Researcher: Which surface of the target does the binder cover?

Modeller: A largely helical face of a helix-turn-helix protein from Gammaproteobacteria, where leucine and isoleucine side chains lie among polar and charged ones. The structures are computed, and each effect on binding is a model's estimate, not a measurement.

Researcher: The binder is a nanobody, numbered sequentially along its chain.

The target sequence is: MDNAECLSSIVGKELKKLRKEAGYNLGQFAKLINKSEQQLFRYERCVNKIDIDTLINSLIILDTDIALFFTRITKIYNKEEDSLCRTPVINI

The starting design is: EVQLVESGGGLVQPGRSLTLSCAASGFTISGNPVGWYRQAPGKQRELVAAINGGNLVYADSVKGRFTISRDNAKNSIYLQMNSLRPEDTALYYCAAHVLAELRAYWGQGTQVTVSS

The predicted pose of the binder on its target:
């Protein structure tokens, strides 16, 4: 798994978390961002990489601070690189 | 300057109807996601209904009873609320997600109280 794929996975997972915290089911939010439910499902699971315009529009609809979102992605990336993208060995 | 002004709230008996109105200025509603949200005391704000382009979105709890619509000429959105229940009691907010400004705007809210 390359670093770009790991970032997209973190972004999709955080987008799903924010959507659920805002109280939207998949179908409701997909309609709000003018995407199909299947497209949104694939973005959230990183089967498809989300484009920047769709991500930003989604964050606006979720009333989310865009800068804070990317700060959070960076923090998770540093942790996820240890566990997901470059799996840490237990016997370090 | 973006402004959203809600009106049409009030006290009504269960089973009756109300129409909420939201007048928008400073942007065109047809180009942006707009909708109605509500917050009851002690609860989180929740989606009621929204429009984005040709897509209409409803909370499950209001489907079949509430109808969102828009009038582009008046730059306004409406919420027709039929068969009102005590559970619909809340402060109702109009919201717009103004994409050109990368932010959301909220009205001050209009109170709907459904009580015997």
């Amino acid at each position: 798994m390359d670093n770009a794929e790991c970032l997209s996975s973190i972004v999709g997972k955080e987008l799903k978390k924010l959507r659920k915290e805002a109280g939207y089911n998949l179908g409701q939010f997909a309609k709000l961002i003018n995407k199909s439910e299947q497209q949104l499902f694939r973005y959230e699971r990183c089967v498809n990489k989300i484009d920047i315009d769709t991500l930003i529009n989604s964050l606006i609809i979720l009333d989310t601070d865009i800068a804070l979102f990317f700060t959070r992605i960076t923090k998770i990336y540093n942790k996820e690189e240890d566990s997901l993208c470059r799996t840490p060995v237990i016997n370090i | 300057e973006v402004q959203l002004v809600e009106s049409g709230g009030g006290l009504v008996q269960p089973g009756r109807s109300l129409t909420l109105s939201c007048a928008a200025s400073g942007f065109t509603i047809s180009g942006n996601p707009v909708g109605w949200y509500r917050q009851a005391p002690g609860k989180q704000r929740e989606l009621v209904a929204a429009i984005n382009g040709g897509n209409l979105v409803y909370a499950d709890s209001v489907k079949g009873r509430f109808t969102i619509s828009r009038d582009n000429a008046k730059n306004s959105i409406y919420l027709q609320m039929n068969s009102l229940r005590p559970e619909d009691t809340a402060l109702y907010y109009c919201a717009a997600h103004v994409l050109a400004e990368l932010r959301a705007y909220w009205g001050q809210g209009t109170q709907v109280t459904v009580s015997s």

What does N55F do in the binder's CDR2?

Modeller: It is predicted to be neutral, so the starting design remains the current lead. The asparagine hydrogen-bonds to target N34 and the K31 backbone, whereas phenylalanine rests against both. Binder N52 picks up a bond to that backbone, perhaps compensating, while binder W106 loses its bond to target D63.

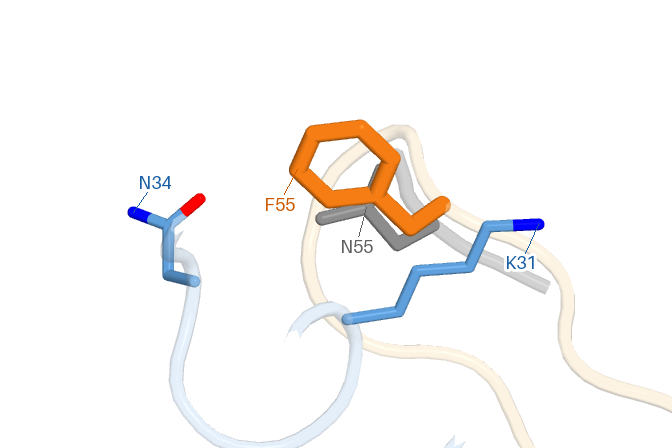
N55F beside target K31 and N34, with the old side chain gray, the new one orange and target residues blue. Each close-up shows one of several predicted models, with close polar atoms joined by dashes; the text counts only contacts that most of the models share.

Researcher: And H97D, in CDR3?

Modeller: Predicted affinity falls sharply. Histidine hydrogen-bonds to the backbone of target I60 and lies against I61; with aspartate, the binder cannot be placed reliably. Burying a charge beside these isoleucines is probably costly.

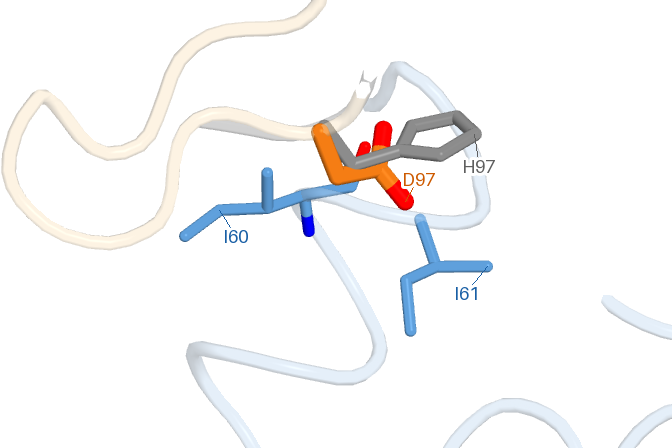
H97D overlaid on the earlier pose, with target I60 and I61.

Researcher: What about V57W, in CDR2?

Modeller: It ranks far lower. Valine fits against target Q28, K31 and L32, and the variant has no dependable binding arrangement. Tryptophan may be too large for that space.

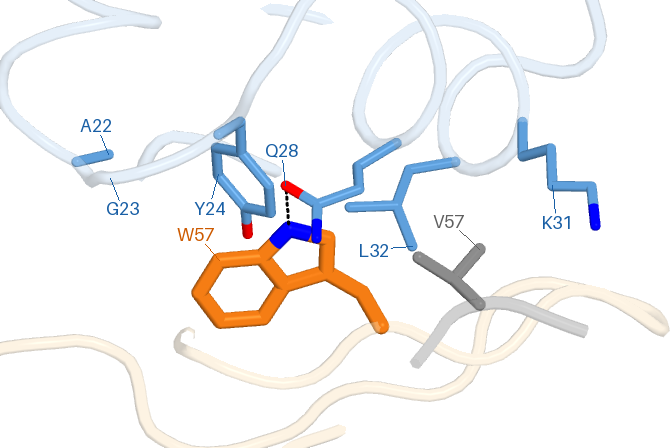
V57W with target residues including Y24, Q28, K31 and L32.

Researcher: How does A50I+N52L+V57D fare?

Modeller: The modelled interaction gets much weaker, and the pose is uncertain. In CDR2, A50 only grazes target L32, while N52 hydrogen-bonds to its backbone. Leucine's side chain cannot make that bond, and aspartate brings charge to valine's packing site, but the edits' effects cannot be separated.

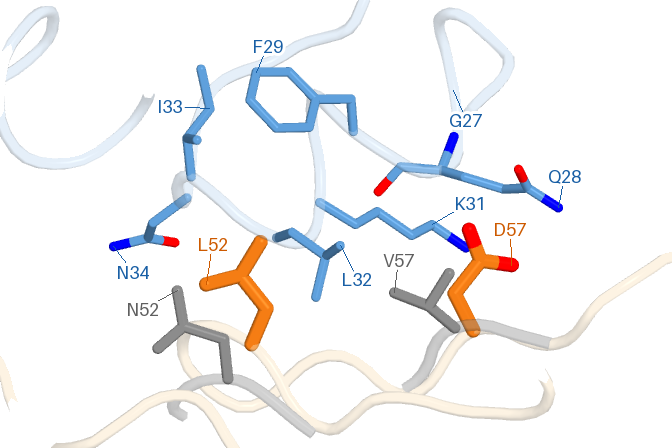
N52L and V57D overlaid on the earlier pose, near target Q28, K31, L32 and N34.

Researcher: And A50S+Y58I+L102Y?

Modeller: This set is predicted to be strongly deleterious. In the current lead, A50 and Y58 of CDR2 brush target L32 and Q28 respectively, and L102 of CDR3 leans on target I60. The variant's placement is too uncertain to show which change matters.

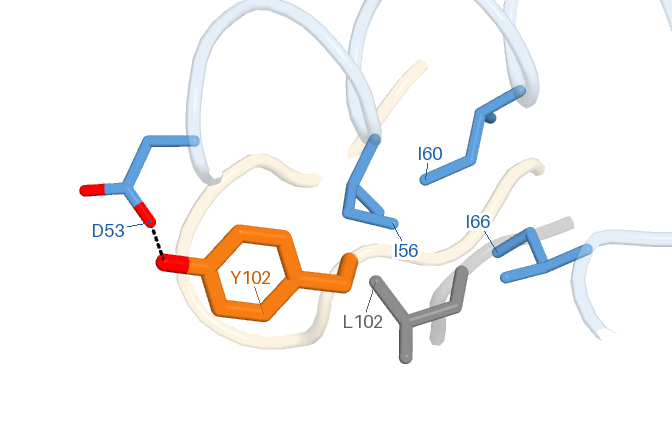
L102Y with target D53, I56, I60 and I66.

Researcher: What happens with L56Y?

Modeller: Predicted affinity is about the same. Either side chain at this CDR2 position only skims target K31, so the ring seems to have little to engage.

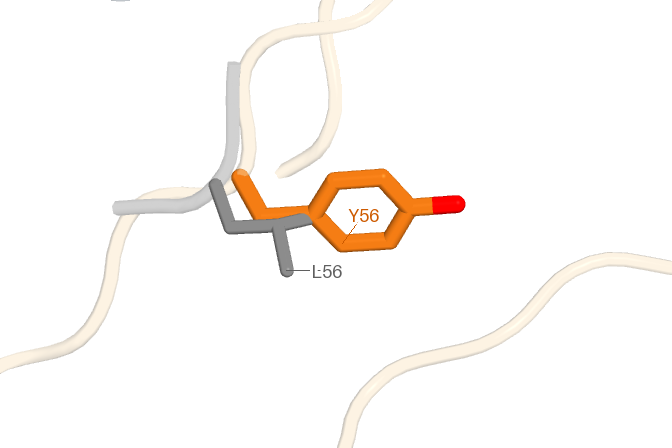
L56Y on the binder.

Researcher: What about three aspartates, N55D+L56D+L102D?

Modeller: That design ranks far lower, with no trustworthy pose. It alters N55's bonding to target K31 and N34, L56's faint contact with K31, and L102's packing against target I60. Charge beside I60 is a plausible problem, though this round doesn't isolate it.

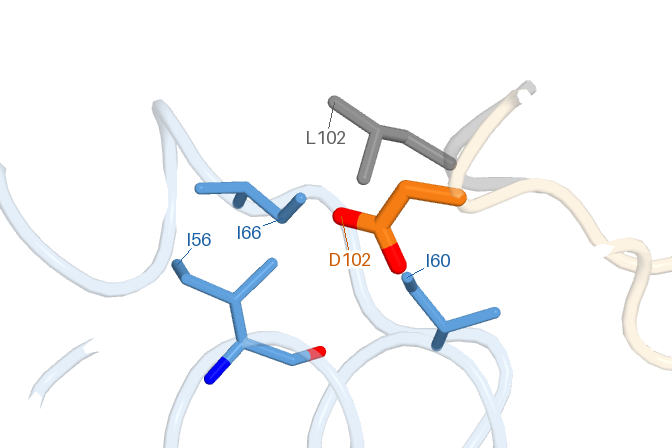
L102D overlaid on the earlier pose, with target I56, I60 and I66.

Researcher: And N55D alone?

Modeller: Predicted affinity rises, and this becomes the current lead. Aspartate gives up asparagine's hydrogen bonds and rests against target K31, while binder N52 gains bonds to the K31 backbone and target N34. A negative charge near the lysine may help, although no salt bridge appears. The previous round's loss therefore seems to involve one or both leucine edits.

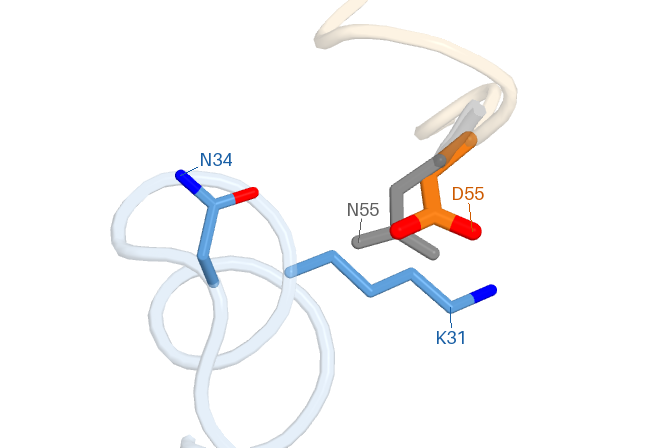
N55D beside target K31 and N34.

Researcher: What does H97F do on that background?

Modeller: It is predicted to be beneficial and is carried forward. Histidine's hydrogen bond to the target I60 backbone disappears, and phenylalanine packs against both I60 and I61. A nonpolar ring apparently suits this hydrophobic patch well enough to outweigh the lost bond.

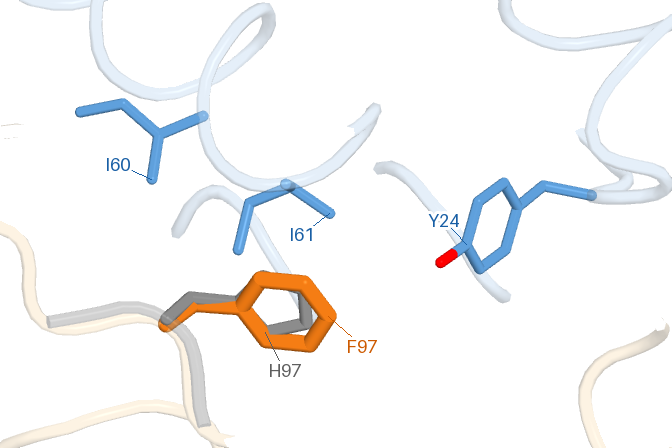
H97F with target Y24, I60 and I61.

Researcher: How about V57I+L99F+A100E?

Modeller: The modelled interaction gets stronger, and all three join the current lead. Valine at this stage touches target Q28 and K31; isoleucine also reaches L32. In CDR3, F99 keeps leucine's contacts with target N57 and I60 and adds I61, while position 100 has no lasting contact either way. Binder N52 stops packing against target L32, as does binder A104 against target D63. Fuller hydrophobic coverage may explain the gain, but no single edit can take the credit.

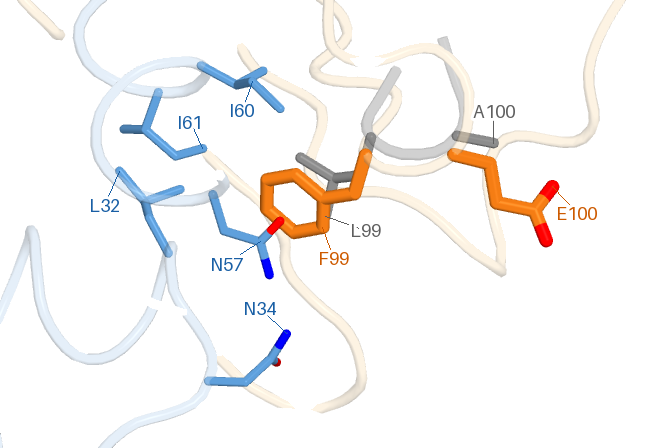
L99F and A100E with target L32, N34, N57, I60 and I61.

Researcher: What about G31K, in the binder's CDR1?

Modeller: It ranks about level and isn't kept. Neither glycine nor lysine makes a consistent contact with the target.

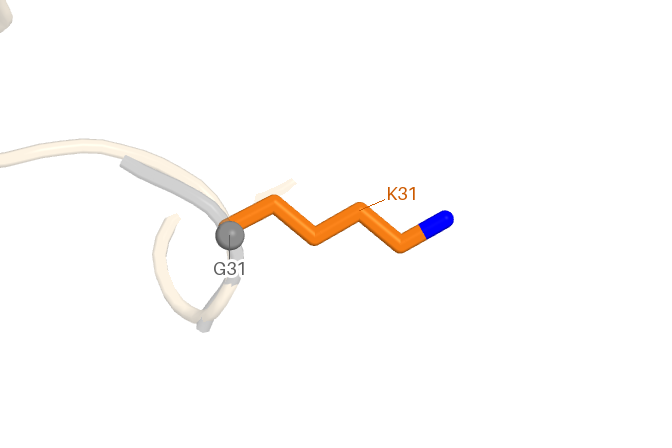
G31K on the binder.

Researcher: And I29V, in the same loop?

Modeller: The edit is predicted to be neutral. It trims a side chain that has no stable hold on the target before or after.

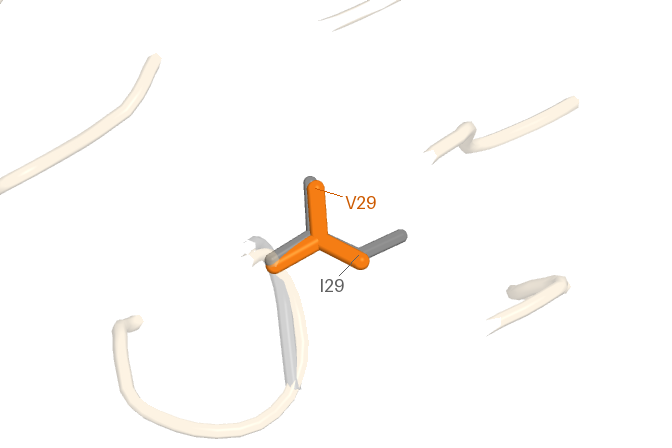
I29V on the binder.

Researcher: What does F97E do in CDR3?

Modeller: Predicted affinity is far lower. The ring lying against target I60 and I61 gives way to a carboxylate, and no convincing pose emerges. Together with H97D, this suggests the patch tolerates negative charge poorly.

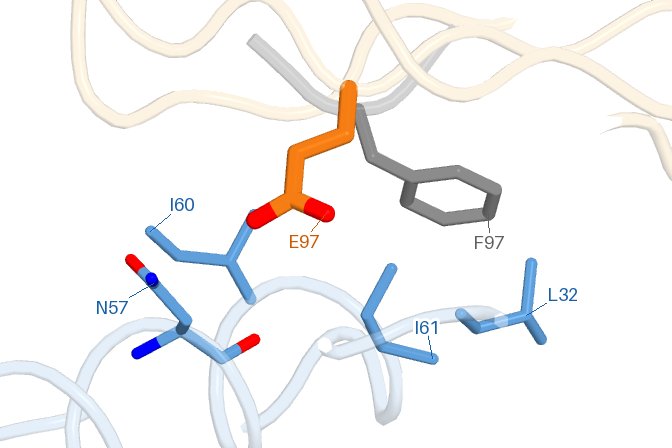
F97E overlaid on the earlier pose, with target L32, N57, I60 and I61.

Researcher: And Y58F, in CDR2?

Modeller: The modelled interaction holds steady. Both residues hydrogen-bond to target Q28 through their own backbone, which is probably why the hydroxyl is dispensable.

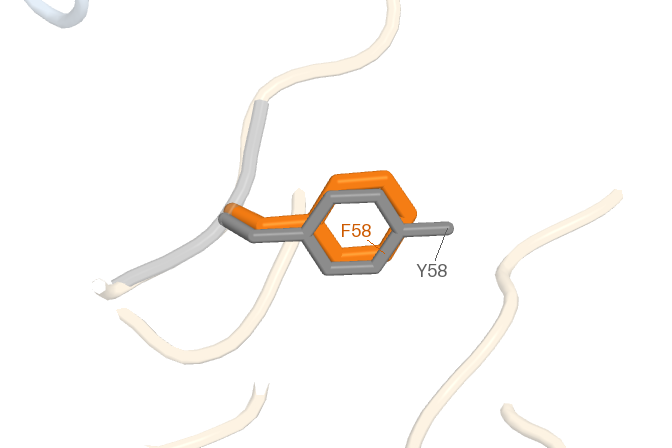
Y58F on the binder.

Researcher: How does D55K fare?

Modeller: It is predicted to be highly deleterious. Aspartate sits against target K31, and with lysine there the binder's placement becomes unreliable. Repulsion between positive charges would fit, since uncharged asparagine and phenylalanine are tolerated in the starting design.

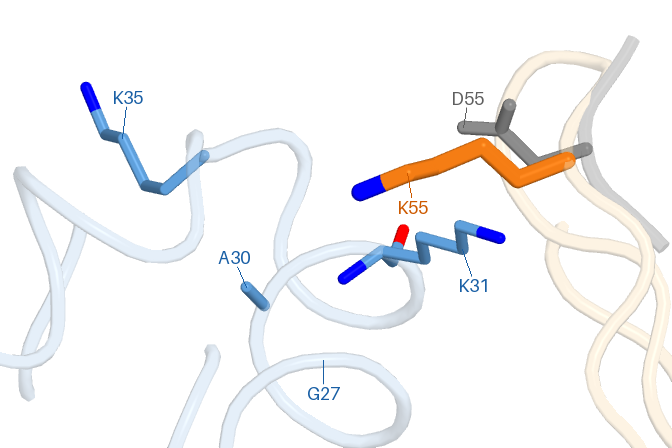
D55K overlaid on the earlier pose, with target G27, A30, K31 and K35.

Researcher: What about N52S, also in CDR2?

Modeller: Predicted affinity falls steeply. Asparagine hydrogen-bonds to target N34 and the backbones of K31 and L32, whereas serine hardly reaches L32. The binder shifts, and its Y58 loses the backbone bond to target Q28. Serine is polar but probably too short to replace the amide.

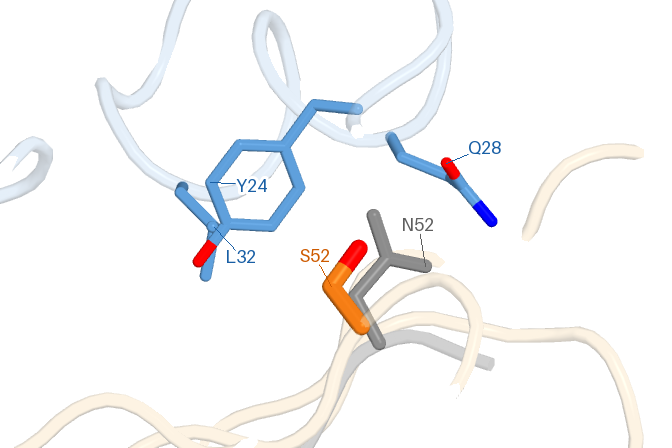
N52S with the old binder overlaid on the new pose, beside target Y24, Q28 and L32.

Researcher: And N52H?

Modeller: It ranks far lower too, with no clear pose. Histidine can form hydrogen bonds, but its bulkier ring presumably cannot match asparagine's geometry against target K31, L32 and N34.

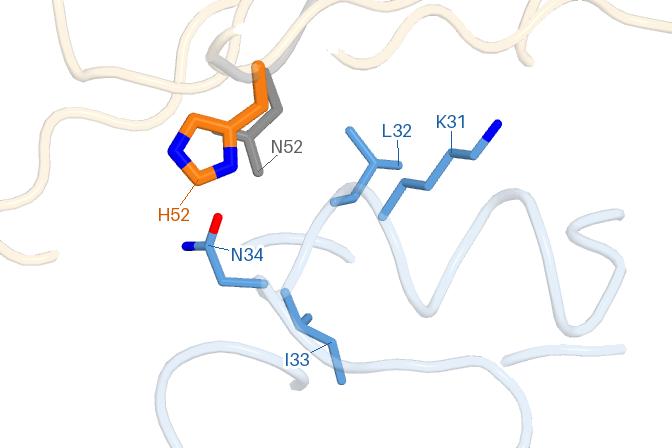
N52H overlaid on the earlier pose, with target K31, L32, I33 and N34.

Researcher: What happens with E101L, in CDR3?

Modeller: Predicted affinity is essentially unchanged, so the current lead stays. Neither side chain engages the target steadily. Binder A104 regains contact with target D63, to no evident benefit.

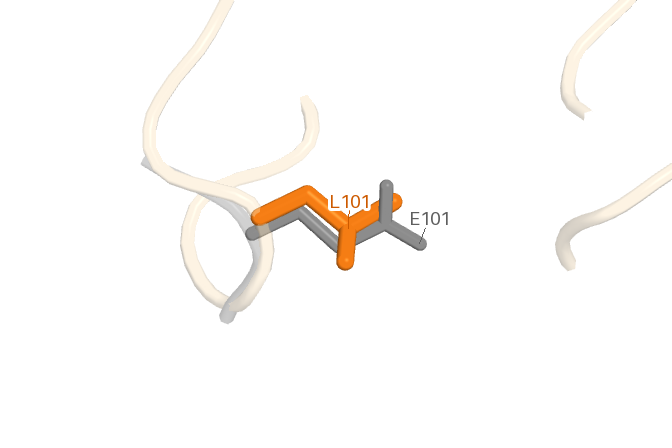
E101L on the binder.

Researcher: And D55E+Y58P+L102Y?

Modeller: The combination ranks about the same and isn't adopted. E55 stays against target K31 and adds a salt bridge, P58 preserves the backbone bond to target Q28, and Y102 reaches target I56 as well as I60. The contacts don't explain why these additions bring no gain.

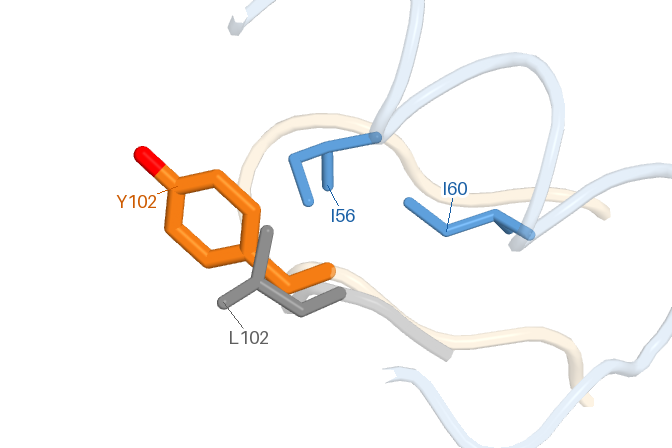
L102Y with target I56 and I60.

Researcher: Which design is best overall?

Modeller: The one carrying N55D+V57I+H97F+L99F+A100E. It ranks far higher than the start, and its interface is predicted with confidence.

Its sequence is: EVQLVESGGGLVQPGRSLTLSCAASGFTISGNPVGWYRQAPGKQRELVAAINGGDLIYADSVKGRFTISRDNAKNSIYLQMNSLRPEDTALYYCAAFVFEELRAYWGQGTQVTVSS

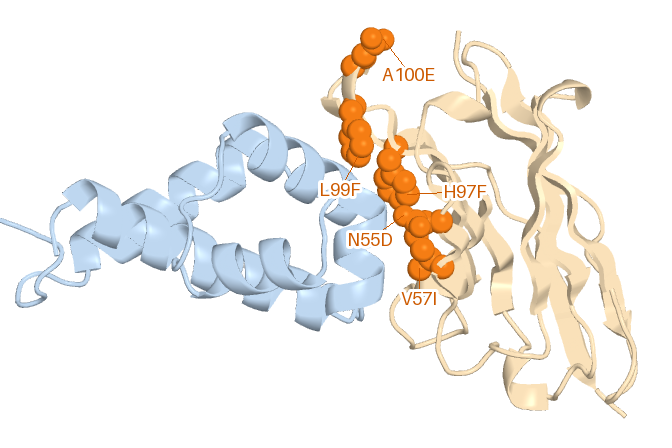
The final complex, with the target pale blue, the binder pale orange and side chains that differ from the start as orange spheres.

Researcher: So what does this target want from a binder?

Modeller: The predictions favor hydrophobic cover over target I60 and I61, supplied by binder F97, F99, L102 and P33. Phenylalanine at 97 has the clearest support, because its gain comes from a lone edit.

Along target Q28 to N34, they favor asparagine at binder 52 for its hydrogen bonds, aspartate at 55 beside the lysine, and a compact branched side chain, valine or isoleucine, at 57. Binder 58 bonds through its backbone and allows some variation, while single edits at 29, 31, 56 and 101 make little difference.

The unedited framework completes the modelled interface: binder Y37 and L47 meet target Y24, Q44 bonds to the backbone of target E21, and R45 and W106 engage target D63.

The changes to avoid in the binder, on these predictions, are an acid at 97, lysine at 55, something as bulky as tryptophan at 57, and replacing N52, even with polar serine or histidine.